The target is a DUF371 domain-containing protein from Candidatus Thorarchaeota.

Target sequence: MQRVQFNAYGHENVIGAHKTTVELTSEDHLTKQGTCIVGVCLDVTLNQLDSEIKKLALFSSTKIVLRMSVDGLTEEVTGTGSPGLTYTDSTGMVARTSTFECARTLMVNADKAASDLSREFVDRLKVNGAVIECELIYVTK

Starting minibinder sequence: QKRRLSKRELQRLQKEYAGYARRYAPQFPSYFIRKIEDILEQAVIKGDAEAAKRALRALKRRIEAQ

In silico complex, binder last:
Amino acid sequence: MQRVQFNAYGHENVIGAHKTTVELTSEDHLTKQGTCIVGVCLDVTLNQLDSEIKKLALFSSTKIVLRMSVDGLTEEVTGTGSPGLTYTDSTGMVARTSTFECARTLMVNADKAASDLSREFVDRLKVNGAVIECELIYVTK
Amino acid sequence: QKRRLSKRELQRLQKEYAGYARRYAPQFPSYFIRKIEDILEQAVIKGDAEAAKRALRALKRRIEAQ
Repeated sequence: MQRVQFNAYGHENVIGAHKTTVELTSEDHLTKQGTCIVGVCLDVTLNQLDSEIKKLALFSSTKIVLRMSVDGLTEEVTGTGSPGLTYTDSTGMVARTSTFECARTLMVNADKAASDLSREFVDRLKVNGAVIECELIYVTK
Repeated sequence: QKRRLSKRELQRLQKEYAGYARRYAPQFPSYFIRKIEDILEQAVIKGDAEAAKRALRALKRRIEAQ
């Protein structure tokens, strides 16, 4: 089991309505058209993760959990690794309910997209600078 | 009539996109890359070969316009 702790931050334009993905970005701007993005100013990117973490992500047997906490509310998004997850992007990390893979893909087969997060949780993300305490958890067998 | 993607065609299209994105995506605004990737993901979910090909053509045209 490997764990990575980091922060992201809320933004007034968070919508949380995208039906197939949920994303955190290192960028500091967000428009309402970015309905997958639930946090900005991400302080660790996929490219920056340790090589050991990147190796774990290459296995479809690896369970990957993104845990996000804001104002005492917690959501978890759970999916798997895949051989095509390069972890080479420097701006975004995206959990996908599908099997689509790109440089931003954190996990595939995720059990939740942005629209599946509780509305109470999403409402807390709509405050500029709200601290989102995040943890990535990699579970191997 | 729409033709569904086979597993092999899907893998080929994803590999083709990965090659272009690795070389060229850093040169484009993130919103454009997100849009292309969203279209490709939806095409993968639906098995829609024409949508996937259109998205790849759009990326190629933007690269050529530079």

All structures and outcomes here are computed predictions, and none has been measured in an experiment.

## Round 1: E41L

Set against the starting design, the replacement E41L in the binder's second helix is predicted to bind far worse. E41 forms a salt bridge with target R96, hydrogen-bonds to target T20 and S98, and lies against S98 and F100. With leucine, no reliable bound arrangement emerges, probably because a hydrocarbon side chain cannot satisfy those polar partners. The starting sequence remains the working design.

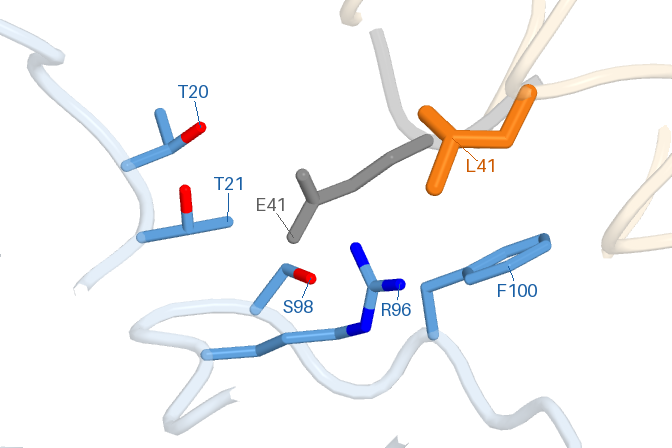
E41L, with the old side chain in gray, the new one in orange, and target T20, T21, R96, S98 and F100 in blue. Throughout, dashed lines are the polar contacts of just the one model drawn; only those that persist from model to model count as bonds in the text.

## Round 2: E37S

It seems from the prediction that E37S, placed in helix 2 of the working design, is highly unfavorable to binding. E37 pairs with target R96 and R104 while resting against target F100 and C102. Serine is neutral and likely too short to do either job, and the binder's placement becomes uncertain. E37 stays.

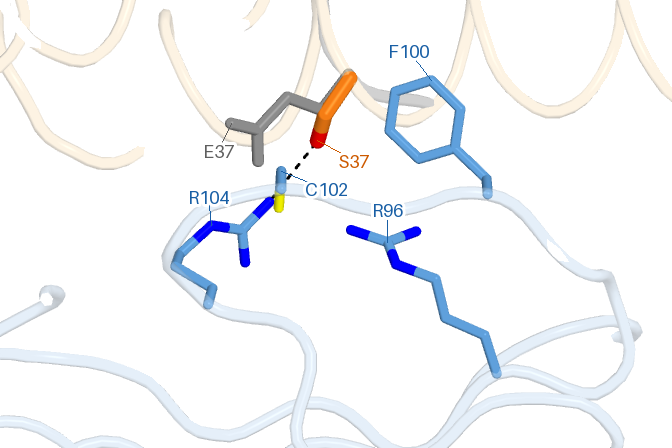
E37S beside target R96, F100, C102 and R104.

## Round 3: Q11E

Carrying Q11E, the binder is essentially unchanged in predicted binding relative to the working design. Neither glutamine nor glutamate at this helix 1 position keeps steady contact with the target, so the added charge apparently finds no partner. The replacement is not kept.

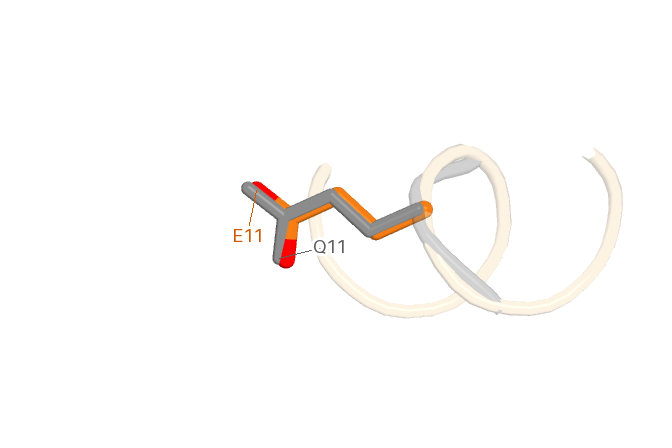
Q11E, with no target residue near enough to be drawn.

## Round 4: E41V and I45V

The variant with E41V and I45V, modelled against the target, shows a loss in affinity. V41 still touches target F100 but gives up glutamate's salt bridge and hydrogen bonds. One turn along helix 2, V45 loses the packing of isoleucine against target T20 and S98. Other contacts go too, including the hydrogen bond from binder Q42 to target T20. Either smaller side chain could be responsible, and both are dropped.

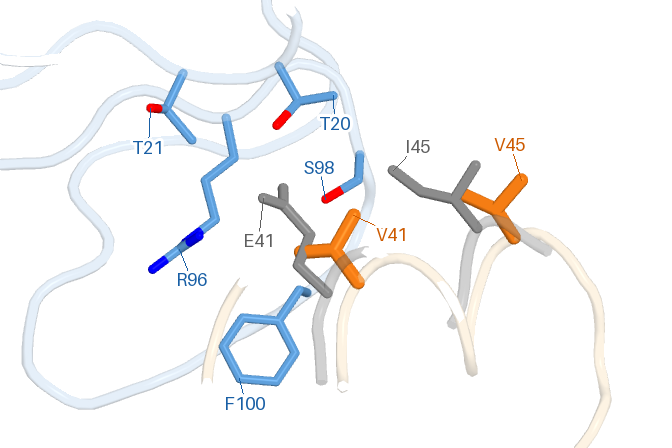
E41V and I45V with target T20, T21, R96, S98 and F100.

## Round 5: S30Y and R34F

The variant with S30Y and R34F is compared with the working design, and its predicted binding is judged far worse. On helix 2, S30 hydrogen-bonds to target E27, while R34 forms salt bridges with target E23 and E27 and a hydrogen bond with T25. Afterward, Y30 only grazes target E27 and T91, and F34 leans on target R104. Aromatic rings appear to suit this acidic patch poorly, though their separate effects are unknown. Neither is kept.

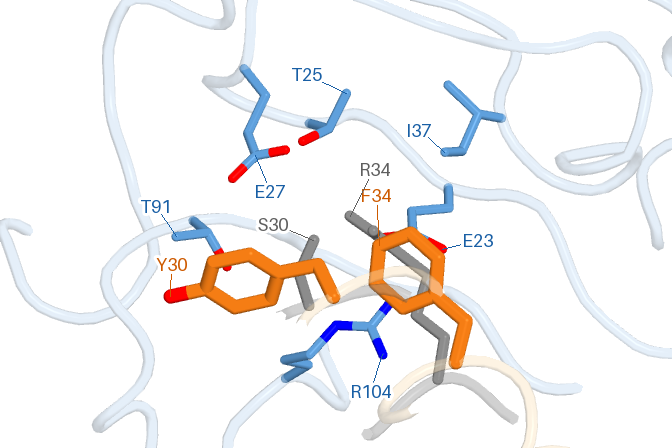
S30Y and R34F among target E23, T25, E27, T91 and R104.

## Round 6: E41D

The E41D variant is expected to bind more strongly than the working design. Aspartate keeps the salt bridge with target R96, the hydrogen bond to S98 and the contact with F100. It loses the hydrogen bond to target T20 and now packs against R96 instead of S98. Taken with the leucine and valine variants, this suggests that the site favors a carboxylate and fits it better on a shorter side chain. E41D enters the working design.

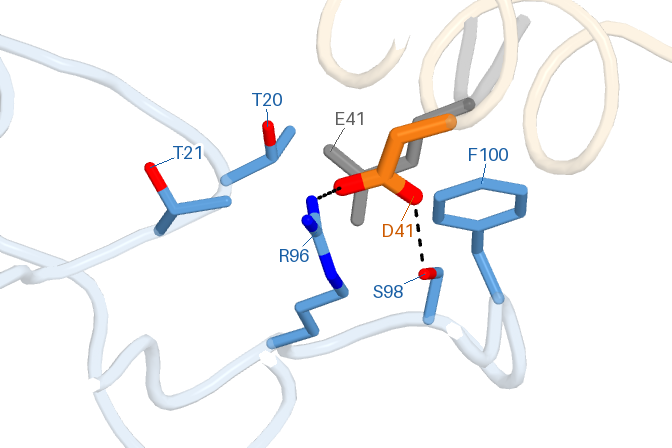
E41D with target T20, T21, R96, S98 and F100.

## Round 7: R34V and Q42H

Against the working design, R34V with Q42H is computed to be far worse. In the current model, binder R34 only brushes the region around target E23 and E27, and valine also makes only glancing contacts. Farther along helix 2, H42 loses glutamine's hydrogen bond to target T20. That loss may matter, as may removing a positive charge near the acidic patch, but the two cannot be separated. Both replacements are discarded.

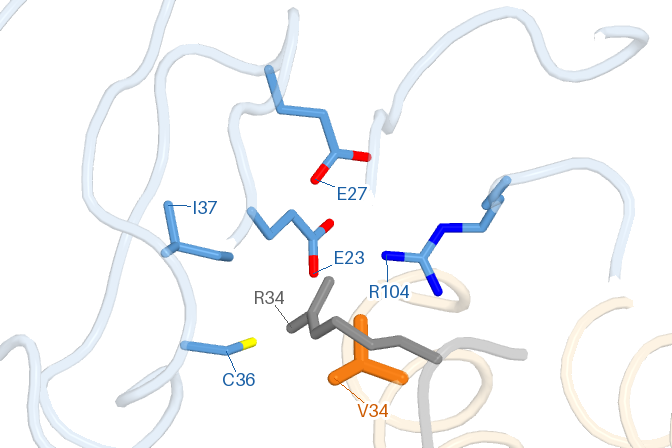
R34V near target E23, E27, C36, I37 and R104.

## Round 8: E37Q

In the working design, E37Q appears strongly unfavorable to predicted binding. Glutamine preserves the packing against target F100 and C102, but the salt bridge with target R104 becomes a hydrogen bond. Because the two side chains are nearly the same size, the comparison points to the negative charge as important. E37 is retained.

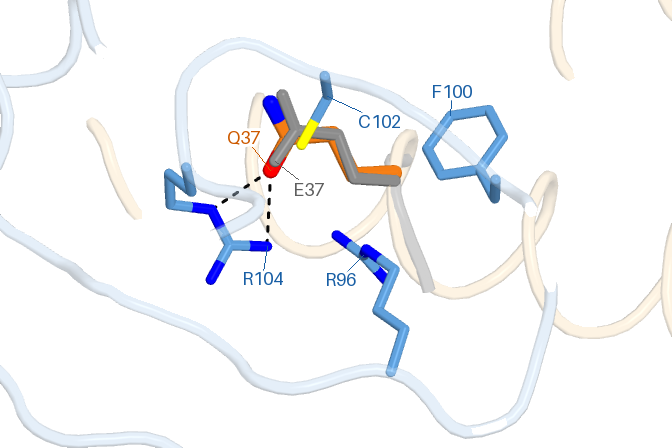
E37Q with target R96, F100, C102 and R104.

## Round 9: Y17L

With Y17L in helix 1, the binder improves on the working design in predicted binding. Tyrosine rests against target F100, whereas leucine has no lasting target contact. The gains appear elsewhere: binder K7 pairs with target E101, binder E37 with target R96, and binder R34 hydrogen-bonds to target T25. The smaller side chain may let the helices settle differently on the target. Y17L is carried forward alongside E41D.

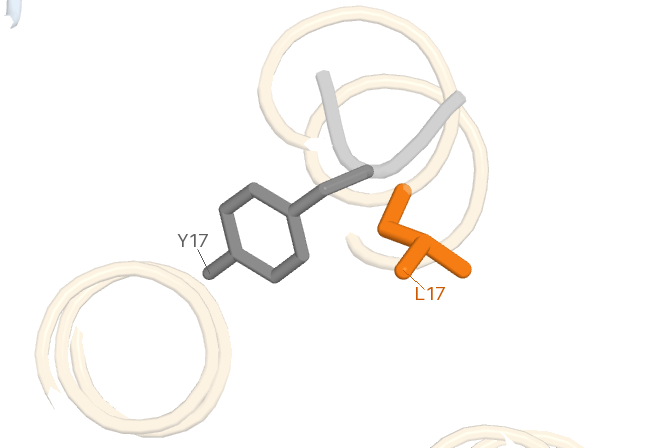
Y17L, with the old binder laid onto the new pose and no target residue close enough to be drawn.

## Round 10: R34K and E37S

Evaluated against the target, the variant with R34K and E37S shows a large loss in predicted affinity. In the working design, R34 engages target E23, T25 and E27, and E37 bridges target R96 and R104. The variant has no dependable binding mode. E37S was already very damaging alone, so this round says little about lysine at position 34. Neither is adopted.

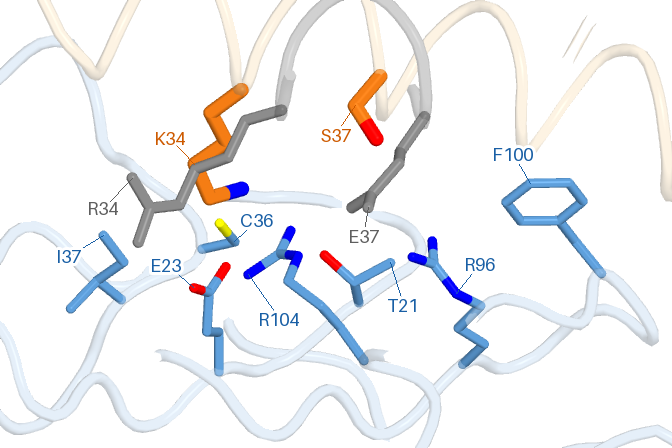
R34K and E37S laid onto the earlier design's pose, with target residues including E23, R96, F100 and R104.

## Round 11: E37D

The E37D variant is weighed against the working design, and its computed binding is far worse. Aspartate keeps the charge, yet the complex cannot be modelled with confidence. Position 37 probably needs glutamate's length to reach target R96 and R104 while lying across F100 and C102. The same shortening helps at binder position 41, so a conservative replacement must be judged site by site. E37 stays.

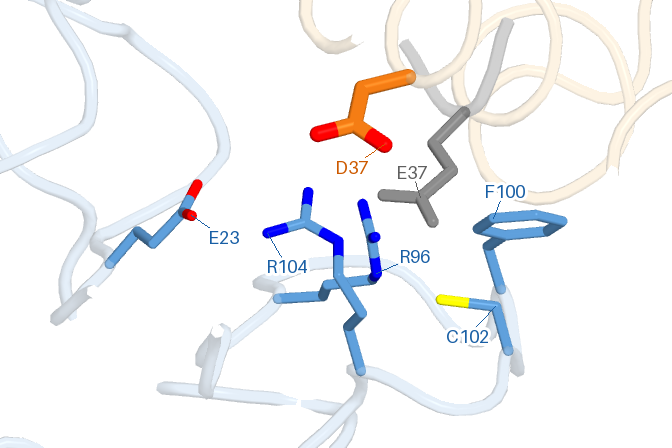
E37D laid onto the earlier design's pose, with target E23, R96, F100, C102 and R104.

## Round 12: V44F

The V44F variant is expected to bind much more weakly than the working design. V44, on helix 2, sits against target F100, and with phenylalanine the binder finds no convincing position. A plausible reading is that the ring is too bulky for the space valine fills. V44 is kept.

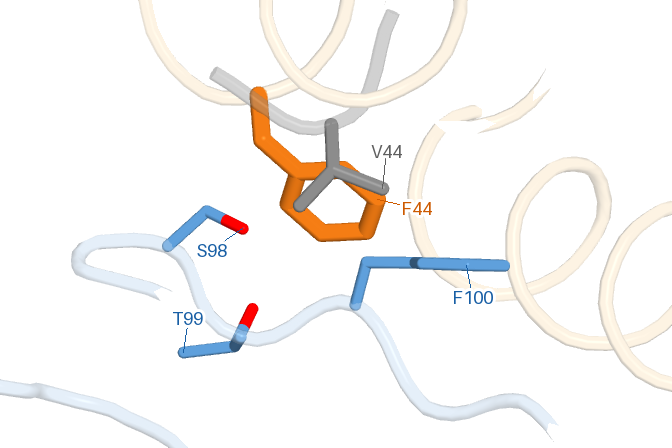
V44F beside target S98, T99 and F100.

## Round 13: S30N and V44I

For S30N with V44I, the prediction relative to the working design is far worse. N30 still hydrogen-bonds to target E27, and I44 still meets target F100. Elsewhere, binder R34 loses its hydrogen bond to target T25 and binder E37 its contact with target C102, while binder Q14 gains one with target F100. These modest shifts do not explain so large a drop. Both replacements are set aside.

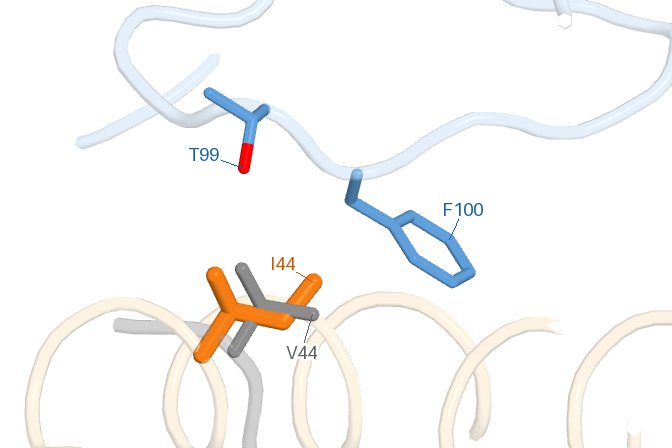
V44I beside target T99 and F100.

## Round 14: K7N and L40M

Placed together in the working design, K7N and L40M seem very unfavorable to modelled binding. K7 on helix 1 forms a salt bridge with target E101, and L40 on helix 2 presses against target F100. The variant yields no trustworthy complex. The lost charge, the more flexible methionine or both could be the cause, and neither replacement is kept.

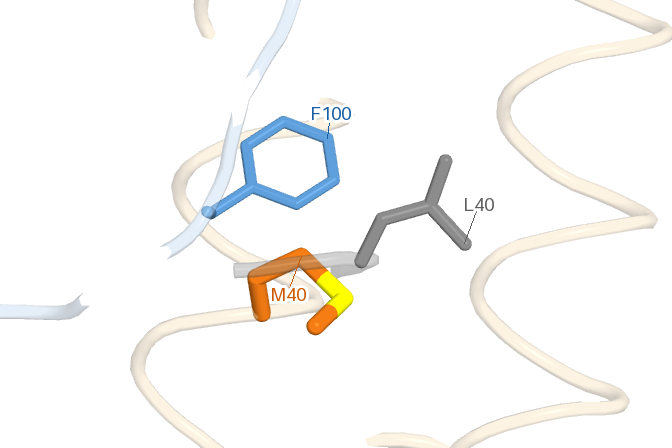
L40M next to target F100.

## Round 15: Q42L

Carrying Q42L, the binder is severely impaired in predicted binding relative to the working design. Q42 hydrogen-bonds to target T20, which a leucine side chain cannot do, and the variant's position on the target is unresolved. A polar partner for T20 therefore seems valuable in this design. Q42 stays.

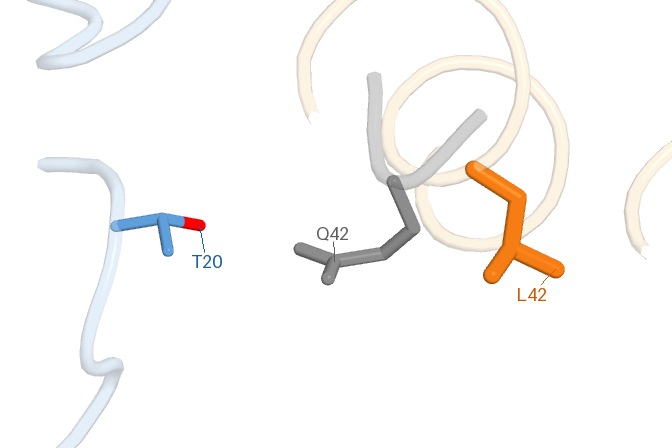
Q42L laid onto the earlier design's pose, with target T20.

## Round 16: R34K and E37L

The variant with R34K and E37L, assessed against the target, gives a large loss in computed affinity. Both original residues make salt bridges, and no reliable bound structure forms without them. Lysine preserves a positive charge, but leucine offers none to complement target R96 and R104. This fits the other results at binder position 37, although R34K may also contribute. The working design is unchanged.

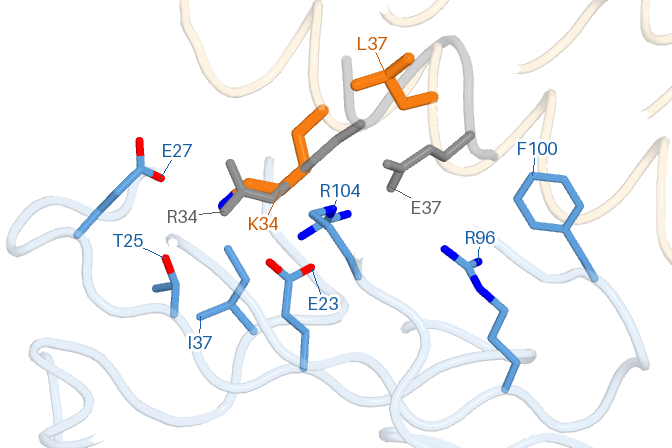
R34K and E37L laid onto the earlier design's pose, with target residues including E23, E27, R96, F100 and R104.

## Round 17: Q14Y and P29L

The variant with Q14Y and P29L is compared with the working design, and its predicted binding is judged better. On helix 1, Q14 has no steady target contact at this stage, whereas Y14 packs against target C102. Binder Q11 gains a hydrogen bond to the backbone of target E101, while binder R34 and E37 shed some contacts but keep their salt bridges. Position 29 holds no target contact before or after, though removing proline may steady helix 2. The credit cannot be divided, and both replacements are kept.

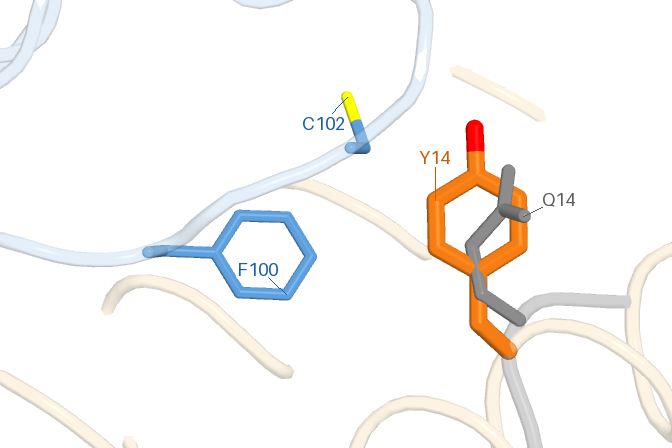
Q14Y with target F100 and C102.

## The final design

The best design overall carries Q14Y, Y17L, P29L and E41D. It is predicted to bind far better than the start, with a confidently modelled interface.

Final sequence: QKRRLSKRELQRLYKELAGYARRYAPQFLSYFIRKIEDILDQAVIKGDAEAAKRALRALKRRIEAQ

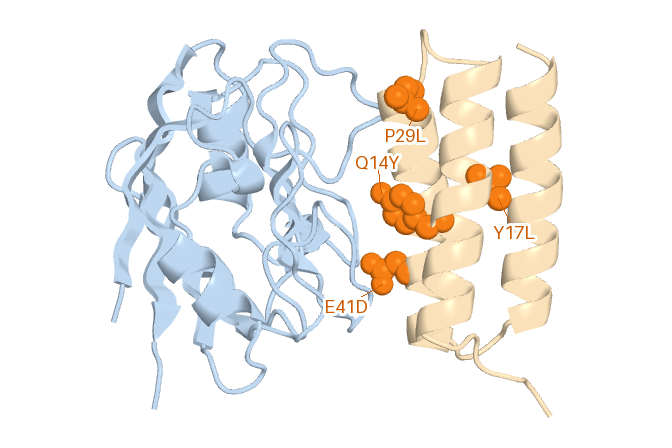
The whole final complex, with the target in pale blue, the binder in pale orange, and side chains that differ from the start as orange spheres.

## What the target wants

The predictions favor an interface carried by binder helix 2, with two acids of particular lengths: glutamate at 37 for target R96 and R104, and aspartate at 41 for target R96 and S98. Binder L40 and V44, joined by L10 from helix 1, supply aliphatic packing around target F100, and binder I45 covers target T20 and S98. On the polar side, binder S30 and R34 meet the target's acidic E23 and E27 patch, and binder D38 hydrogen-bonds to target H18. Glutamine is favored at binder position 42, although its bond to target T20 is not among the final contacts.

On helix 1, the favored design has K7 and Q11 engaging target E101, tyrosine at 14 against target C102, and leucine rather than tyrosine at 17. The predictions argue against neutralizing binder position 37 or 41, shortening E37, or placing phenylalanine at 44 or leucine at 42. Replacements at binder positions 7, 30, 34, 40 and 45 fare poorly too, but are tried only in pairs, so their individual requirements are less certain.